The target was glutathione S-transferase 1-like from Dysidea avara.

Target sequence: MASYRLYYYDVRGRAENIRLLFAQAGVKYEDIRFGKEEWTAKYKSEASFGRCPFLVVDGTTKISGSANIIRYLGEKFGMAGKDEIGNALLGGTSDYLDDLIAHLTTLFFASDEEKVKLAAEFKEKTVPQMFPVLQKHVKDGHFIGSNGKLSWLDIHAFNLINDISKRFCVNLADYPELKKLVDEVGSLPNIKKWIETRPKTDA

Starting nanobody, numbered sequentially along the chain: QVQLVESGGGLVQAGGSLRLSCAASGISFRGSIMAWYRQDPGKQRALVARIIKPNTTYYDDSVKGRFTISRDNAKNTVHLQMNSLKPEDTAVYYCNAADEDEMSQYWGQGTQVTVSS

Predicted starting complex, target first:
């Protein structure tokens, strides 16, 4: 049995998708949460590229990058593409989600005054631009590439879209294929249990 | 140590152009969100333009269509091409970098842009 330690700040952030995947898989891991002082003093030098999140497998192998880690675990736990092309399709859609994540990151760093304007633009322009494009890659509640089965990308996107819907009051009824994916992932017993019991953080 | 150094400011007549540059060091530039802010006397800094990657940009409505932000990851520089300048564009312009891995942001010292009527 492999051992896993996940290292990230004490927030949902770029590690929560990975935590949700572990929960769905029912795989035990250590959820190591640090502050900025601990990152600077200790954990940055332990990360392969000075980047977080990072995953330590069997105490020796270090894997970096939020999307890279969740994809690796998805493939290992049987929540990936049908085949090589399916994995490439999931990966390409994940790259598109990185653009959406970047918009959220700009809001995280924005001043209080700037946040009001940027949040309105995100809800009124960015979401209506990107969600329809993303939705075209969903079929029957799953991203294209996994042959109709739950994948790491479904969980990754669930985390992102569910958060967006709540934070910006986006009505997912306007995006029925995305809503179906979000509702189905959110109803999974292990996902639901994690969300109910996880540490409460602002981000 | 993170440093952001702006250049390219100066005095220009209305309708003219300037190109601001910001040289970044001590950060993971390719992974950083880069931005230009402006500050008017007695006011807080306001976002002018932001770039996450070459085709992922944001512009304040007052400069949209006139200003273009770009980045050169090979040279660790971000630029602001400022066309059709107006006296209202007169301000100190600051380079900004946001680093997600450090959960920190950094500022340059600023460069003055003055547009005469």
């Amino acid at each position: 049995m492999a051992s896993y330690r996940l290292y990230y700040y004490d927030v949902r952030g770029r590690a929560e998708n990975i935590r949700l995947l572990f929960a769905q898989a029912g795989v035990k891991y250590e959820d190591i949460r640090f502050g900025k002082e601990e990152w600077t003093a200790k954990y940055k030098s332990e990360a392969s590229f000075g980047r977080c999140p990072f995953l330590v497998v069997d105490g020796t192998t270090k894997i970096s990058g939020s999307a890279n880690i969740i994809r690796y675990l998805g493939e290992k736990f049987g929540m990936a593409g049908k085949d090589e092309i399916g994995n490439a399709l999931l990966g390409g859609t994940s790259d598109y989600l990185d653009d959406l994540i970047a918009h959220l990151t700009t809001l995280f760093f924005a001043s209080d005054e700037e946040k009001v304007k940027l949040a309105a633009e995100f809800k009124e322009k960015t979401v209506p631009q990107m969600f329809p494009v993303l939705q075209k890659h969903v079929k029957d509640g799953h991203f294209i590439g996994s042959n109709g089965k739950l994948s790491w990308l479904d969980i990754h996107a669930f985390n992102l879209i569910n958060d967006i819907s709540k934070r910006f009051c986006v009505n997912l009824a306007d995006y029925p294929e995305l809503k179906k994916l979000v509702d189905e992932v959110g109803s999974l017993p292990n996902i639901k249990k994690w969300i109910e019991t996880r540490p409460k953080t602002d981000a | 140590q993170v440093q952001l150094v702006e250049s390219g400011g100066g005095l220009v007549q209305a309708g003219g152009s300037l190109r601001l540059s910001c040289a970044a060091s001590g950060i993971s530039f390719r992974g950083s969100i880069m931005a230009w802010y402006r500050q008017d006397p007695g006011k807080q800094r306001a976002l002018v333009a932001r770039i996450i990657k070459p085709n992922t940009t944001y512009y304040d409505d007052s400069v949209k269509g006139r200003f273009t932000i770009s980045r050169d990851n090979a040279k660790n520089t971000v630029h602001l091409q400022m066309n059709s300048l107006k006296p209202e564009d007169t301000a100190v312009y600051y380079c900004n970098a946001a680093d997600e891995d450090e959960m920190s942001q950094y500022w340059g010292q600023g460069t003055q842009v003055t547009v005469s009527s």

All structures and binding effects below are computed estimates, and confirming them would take experiments.

The first mutant was Y58T/D101Y/Q105F. In the starting binder, Y58 of CDR2 rested against target L118 and E121. In CDR3, D101 formed a salt bridge with target R14, lay against R51 and hydrogen-bonded to Y9, W39 and C52, while Q105 held target F109. The modelled interface deteriorated. The mutant could not be placed reliably on the target, so its contacts were unknown. Tyrosine may have been too large for the enclosed site at 101, but the three edits could not be separated.

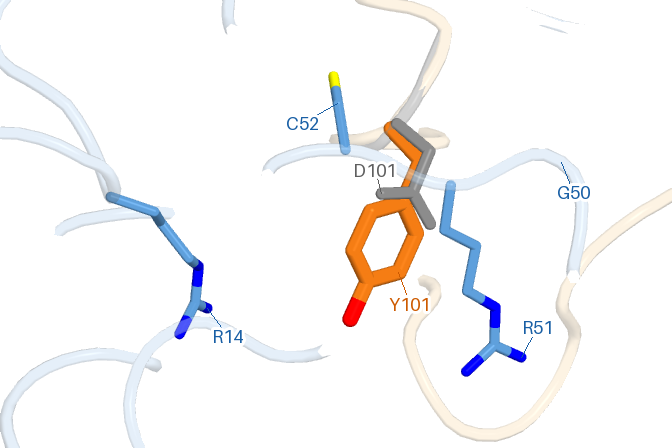
D101Y near target R14, G50, R51 and C52, with the old side chain gray, the new one orange and target residues blue, as in all close-ups. Only one of the repeated predictions is pictured each time, with dashes for its possible hydrogen bonds; some don't hold up in repeat predictions, and the text doesn't count them.

K53P, also made on the starting design, replaced a CDR2 lysine that paired with target D99. The modelled interface deteriorated sharply, leaving no trustworthy pose. Proline removed the charge and stiffened the backbone directly before binder P54, either of which could have unsettled the loop.

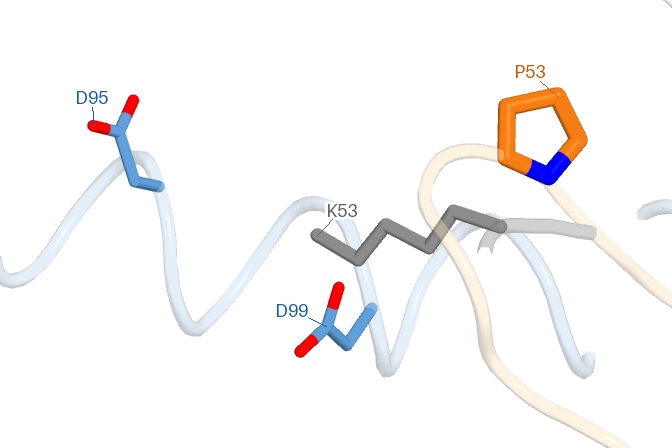
K53P laid onto the earlier design's pose, with target D95 and D99.

E102L changed a CDR3 glutamate that hydrogen-bonded to target W39 and made a salt bridge with K44. Again the modelled interface deteriorated badly, and the binding mode became uncertain. Leucine could supply neither polar interaction, which suggested that this site needed more than bulk.

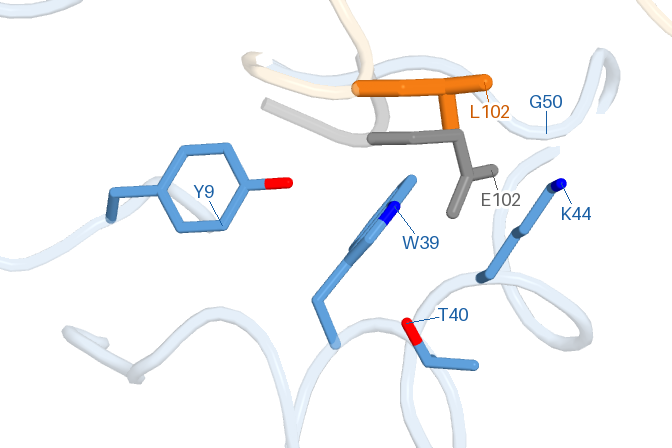
E102L beside target Y9, W39, T40, K44 and G50.

E102D shortened that same partner of target W39 and K44 by one carbon. The modelled interface improved, and this mutant became the current lead. D102 kept both polar interactions and added a backbone hydrogen bond to target Y9, while binder M103 gained one to target K36. Two links were lost, from binder D60 to target K117 and from binder S104 to target K36. The shorter acid probably let the loop sit more snugly without giving up its charge.

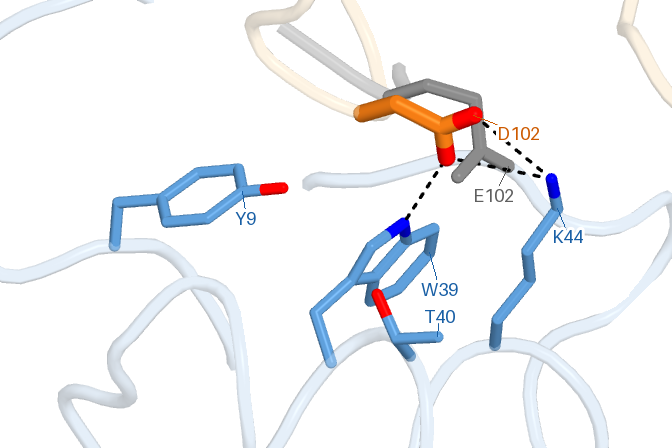
E102D beside target Y9, W39, T40 and K44.

I52F/D101S edited two loops. Binder I52, in CDR2, lay on target A102 and T106, and D101 still made its salt bridge with target R14. This pair improved the modelled interface and was carried forward with E102D. F52 covered target A102 and T105. S101 gave up the salt bridge but kept the contacts with Y9, W39, R51 and C52. Elsewhere, binder S28 reached target R51 and binder E100 met F109, though a few hydrogen bonds disappeared. A broad ring plausibly suited the small residues of the target helix, and serine seemed sufficient for a site bound largely through backbone atoms. Neither edit was tested alone.

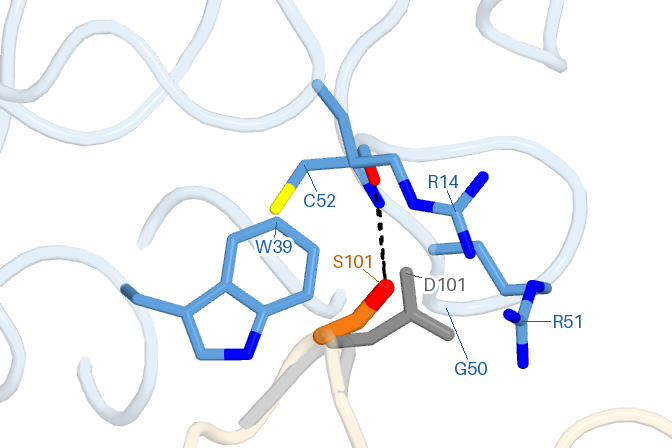
D101S among target R14, W39, G50, R51 and C52.

G31Q/S104M replaced a CDR1 glycine that grazed target R51 and a CDR3 serine that, in the current lead, again hydrogen-bonded to target K36. A large deterioration of the modelled interface followed. Q31 hydrogen-bonded to R51, and M104 leaned on K36 without the serine's polar bond. Binder E100 lost its hydrogen bond to target T105, and binder S101 lost its bond to C52. The new contacts may have come at the cost of shifting CDR3.

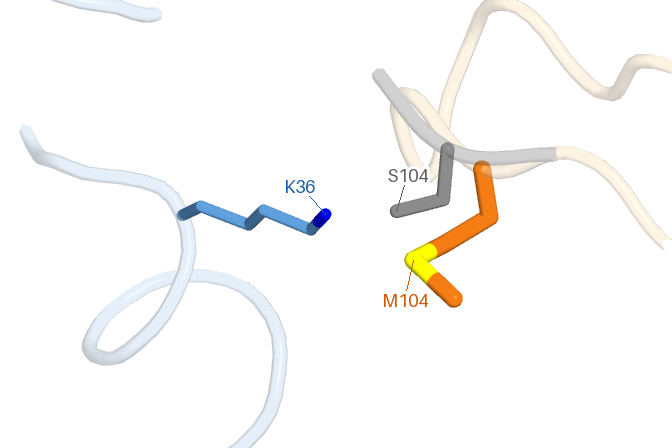
S104M next to target K36.

D99S/E100I/S104N lay entirely in CDR3. Binder D99 only brushed target F109, and S104 bonded to K36. Binder E100 touched target R14, T105 and F109, with a salt bridge to the first and a hydrogen bond to the second. The modelled interface deteriorated. S99 remained peripheral, N104 found no lasting partner, and I100 lay against R14 and T105 without either polar bond. Losing the acid beside R14 was a likely cost, though the other edits could have contributed.

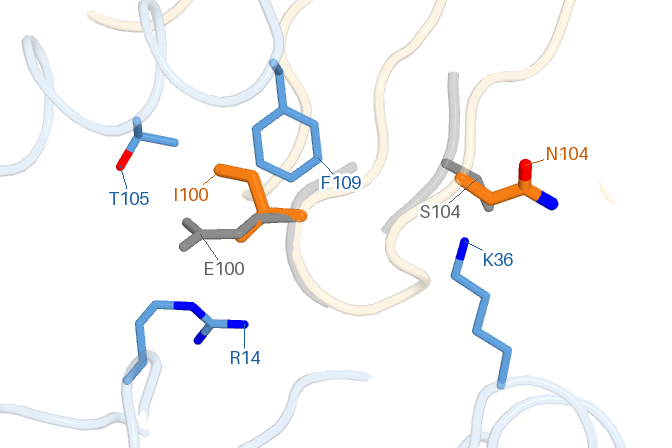
E100I and S104N with target R14, K36, T105 and F109.

In G26E/I33F, both edits fell in CDR1, where G26 skimmed target K44 and I33 sat on target T105 and T106. The result was a deterioration of the modelled interface. E26 formed no stable contact despite the nearby lysine. F33 extended to target A102, but binder F52 and E100 both lost interactions with T105. A second ring may have crowded a patch that F52 already occupied.

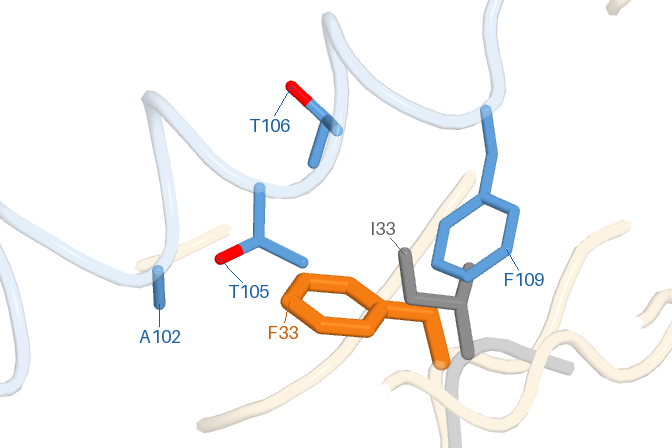
I33F over target A102, T105, T106 and F109.

F52Y/D99G altered the binder ring lying on target A102 and T105, along with the aspartate at the edge of target F109. The modelled interface deteriorated severely, and no dependable pose emerged. The added hydroxyl might have fitted poorly against the helix, or glycine might have loosened CDR3. There were no contacts to decide between these explanations.

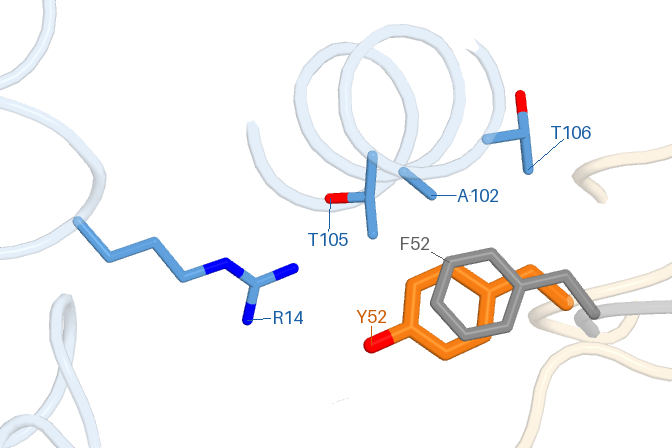
F52Y near target R14, A102, T105 and T106.

G31M/S101R changed the glycine bordering target R51 and the serine tucked against target Y9, W39, R51 and C52. With these edits the modelled interface deteriorated greatly. M31 made no persistent contact. R101 retained a backbone bond to C52 but lost those to Y9 and W39, and it brought a positive charge close to target R14 and R51. Repulsion and crowding were the probable causes, outweighing a new salt bridge from binder D99 to target R51.

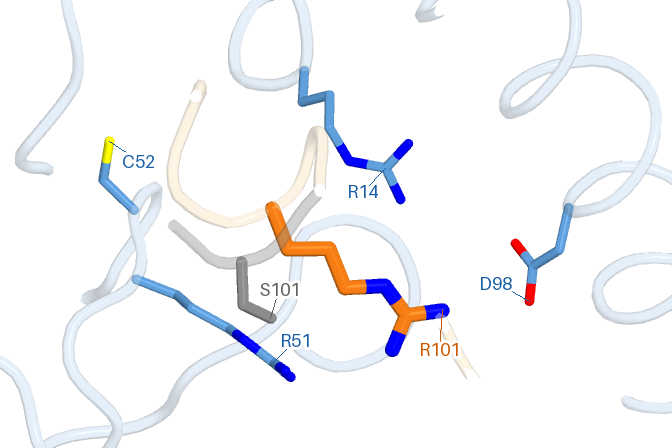
S101R with target R14, R51, C52 and D98, the old binder laid onto the new pose.

K53R/S104T made two conservative swaps. By this stage binder K53 only grazed target A102, while S104 bonded to target K36. The modelled interface deteriorated. R53 hovered near target D98 and D99 without forming a salt bridge, and T104 merely brushed K36 and F109. Hydrogen bonds from binder S28 to target R51 and from binder E100 to target T105 also vanished. The larger side chains apparently cost polar contacts and supplied nothing firm in return.

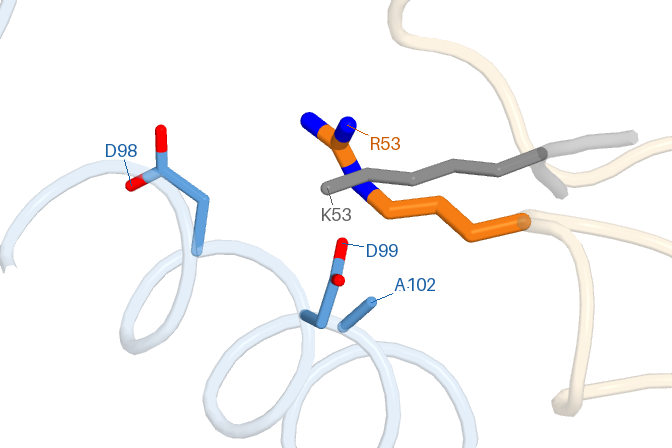
K53R near target D98, D99 and A102.

S104K changed only the serine bonded to target K36. It brought a deterioration in the modelled interface. K104 had just a glancing contact with target F109, and binder E100 again lost its bond to T105. A lysine would be a poor partner for K36, and the small shift in neighbouring contacts probably added to the cost.

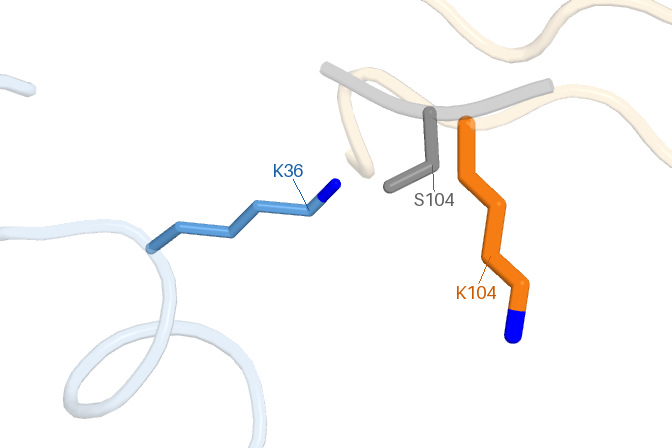
S104K next to target K36.

G31Y/P54S/A98I touched all three binder loops. G31 was at the fringe of target R51, P54 had no consistent partner, and A98 rested on target F109. The modelled interface improved, making this the current lead, with all three edits added to the earlier ones. Y31 lay against R51, a contact that binder S28 gave up. S54 hydrogen-bonded to target D99, and I98 stayed on F109. Framework Y37 also regained its hold on target E114. Aromatic rings pair well with arginine, serine can donate a hydrogen bond where proline cannot, and isoleucine offers more nonpolar surface than alanine. Any of these could have helped.

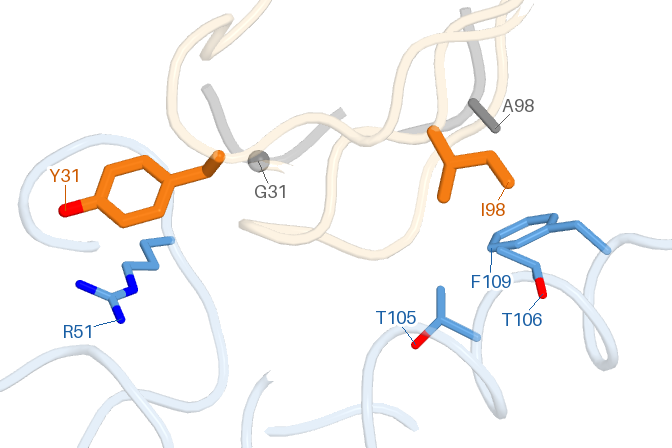
A98I and G31Y with target R51, T105, T106 and F109.

T56V/Y58V replaced two CDR2 residues. T56 had no regular contact, whereas Y58 lay against target E121 and hydrogen-bonded to it. The modelled interface was essentially unchanged, and the current lead was kept. Neither valine engaged the target, so the E121 contact appeared to contribute little.

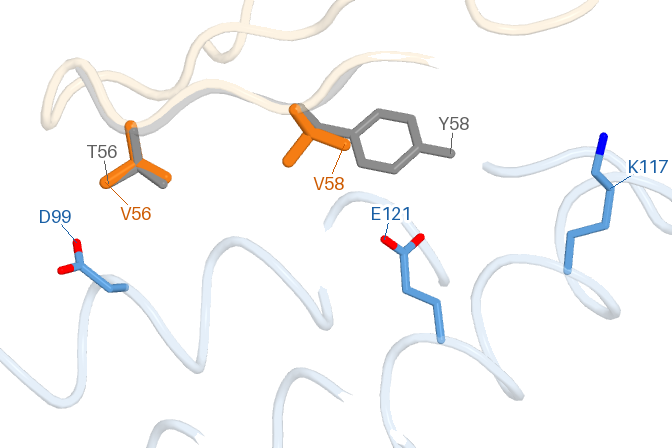
Y58V and T56V near target D99, K117 and E121.

Y58N/S104L edited the same partner of target E121, plus S104, which now only skimmed target K36 and F109. The modelled interface held about level, and the edits were not retained. N58 scarcely reached E121. L104 settled against K36, but binder Y31 lost target R51, and binder M103 lost its contacts with K36 and F108. Gains and losses may have cancelled, and the serine no longer had a hydrogen bond to forfeit.

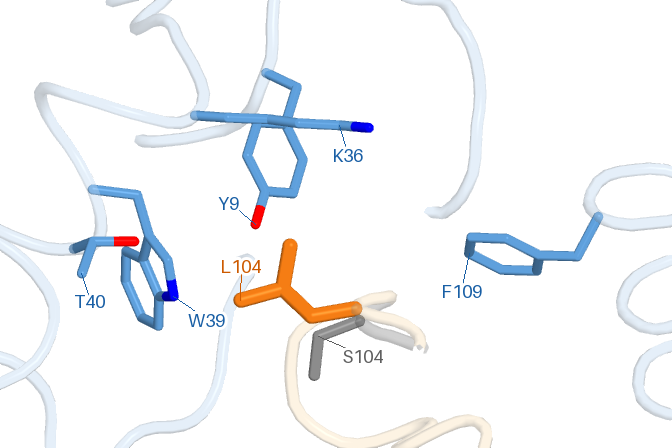
S104L among target Y9, K36, W39, T40 and F109.

F52R/D102N replaced the binder ring now covering target A102, H103 and T106, and the aspartate that bonded to target Y9, K36 and W39 and paired with K44. The modelled interface deteriorated markedly. R52 traded nonpolar cover for hydrogen bonds to A102 and H103. N102 stayed near Y9 and W39 and bonded to the backbone of G50, but lost the salt bridge and the bonds to W39 and K36. This agreed with E102L in pointing to a need for an acid, although F52R may have been costly too.

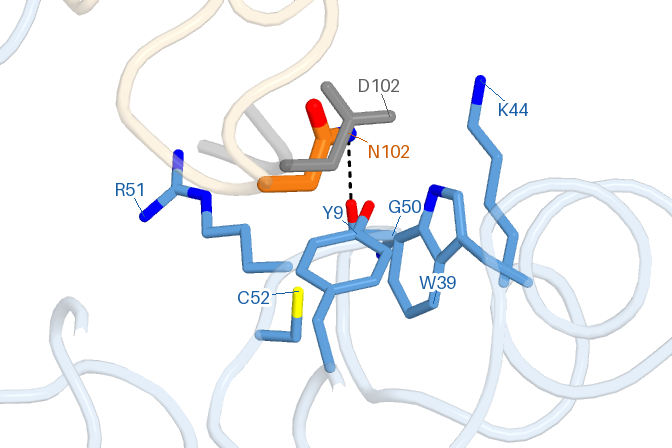
D102N among target Y9, W39, K44, G50, R51 and C52.

The best design overall was G31Y/I52F/P54S/A98I/D101S/E102D. Its modelled interface was confidently placed and greatly improved over the start.

Final sequence: QVQLVESGGGLVQAGGSLRLSCAASGISFRYSIMAWYRQDPGKQRALVARIFKSNTTYYDDSVKGRFTISRDNAKNTVHLQMNSLKPEDTAVYYCNAIDESDMSQYWGQGTQVTVSS

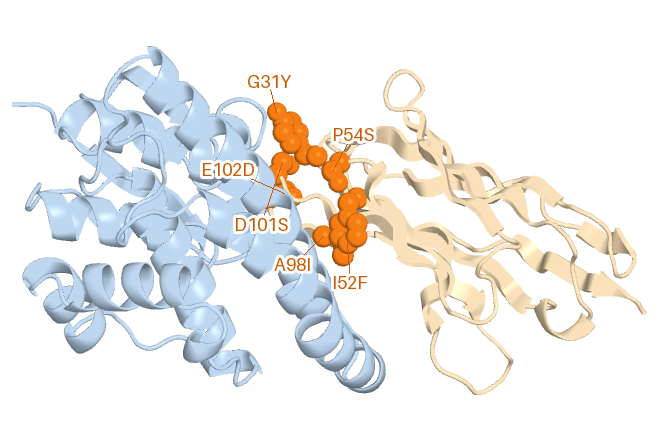
The whole final complex, with the target pale blue, the binder pale orange and side chains that differ from the start as orange spheres.

Taken together, the predictions favored a binder anchored by CDR3 residues 100 to 103. The clearest preference, supported by single edits, was for a short acid at 102 facing target W39 and K44. The better designs also had an acid at 100 beside target R14, a small residue at 101 with its backbone bonded to C52, and methionine at 103 against F108 and F109.

Along the target helix from A102 to F109, the predictions favored nonpolar cover from binder I33, F52 and I98. Around that core, they favored an aromatic residue at 31 against target R51 and a small hydrogen-bond donor at 54 for target D99, although these were only tested as part of a group. Framework Y37 and D60 added contacts with target E114 and K117, while binder positions 56 and 58 tolerated change.

The models argued against removing the charge at 102, placing proline at 53 or putting lysine at 104. With less certainty, because other edits came with them, they also disfavored a bulky or positive residue at 101, a nonpolar one at 100, a ring at 33 beside F52, and tyrosine or arginine at 52.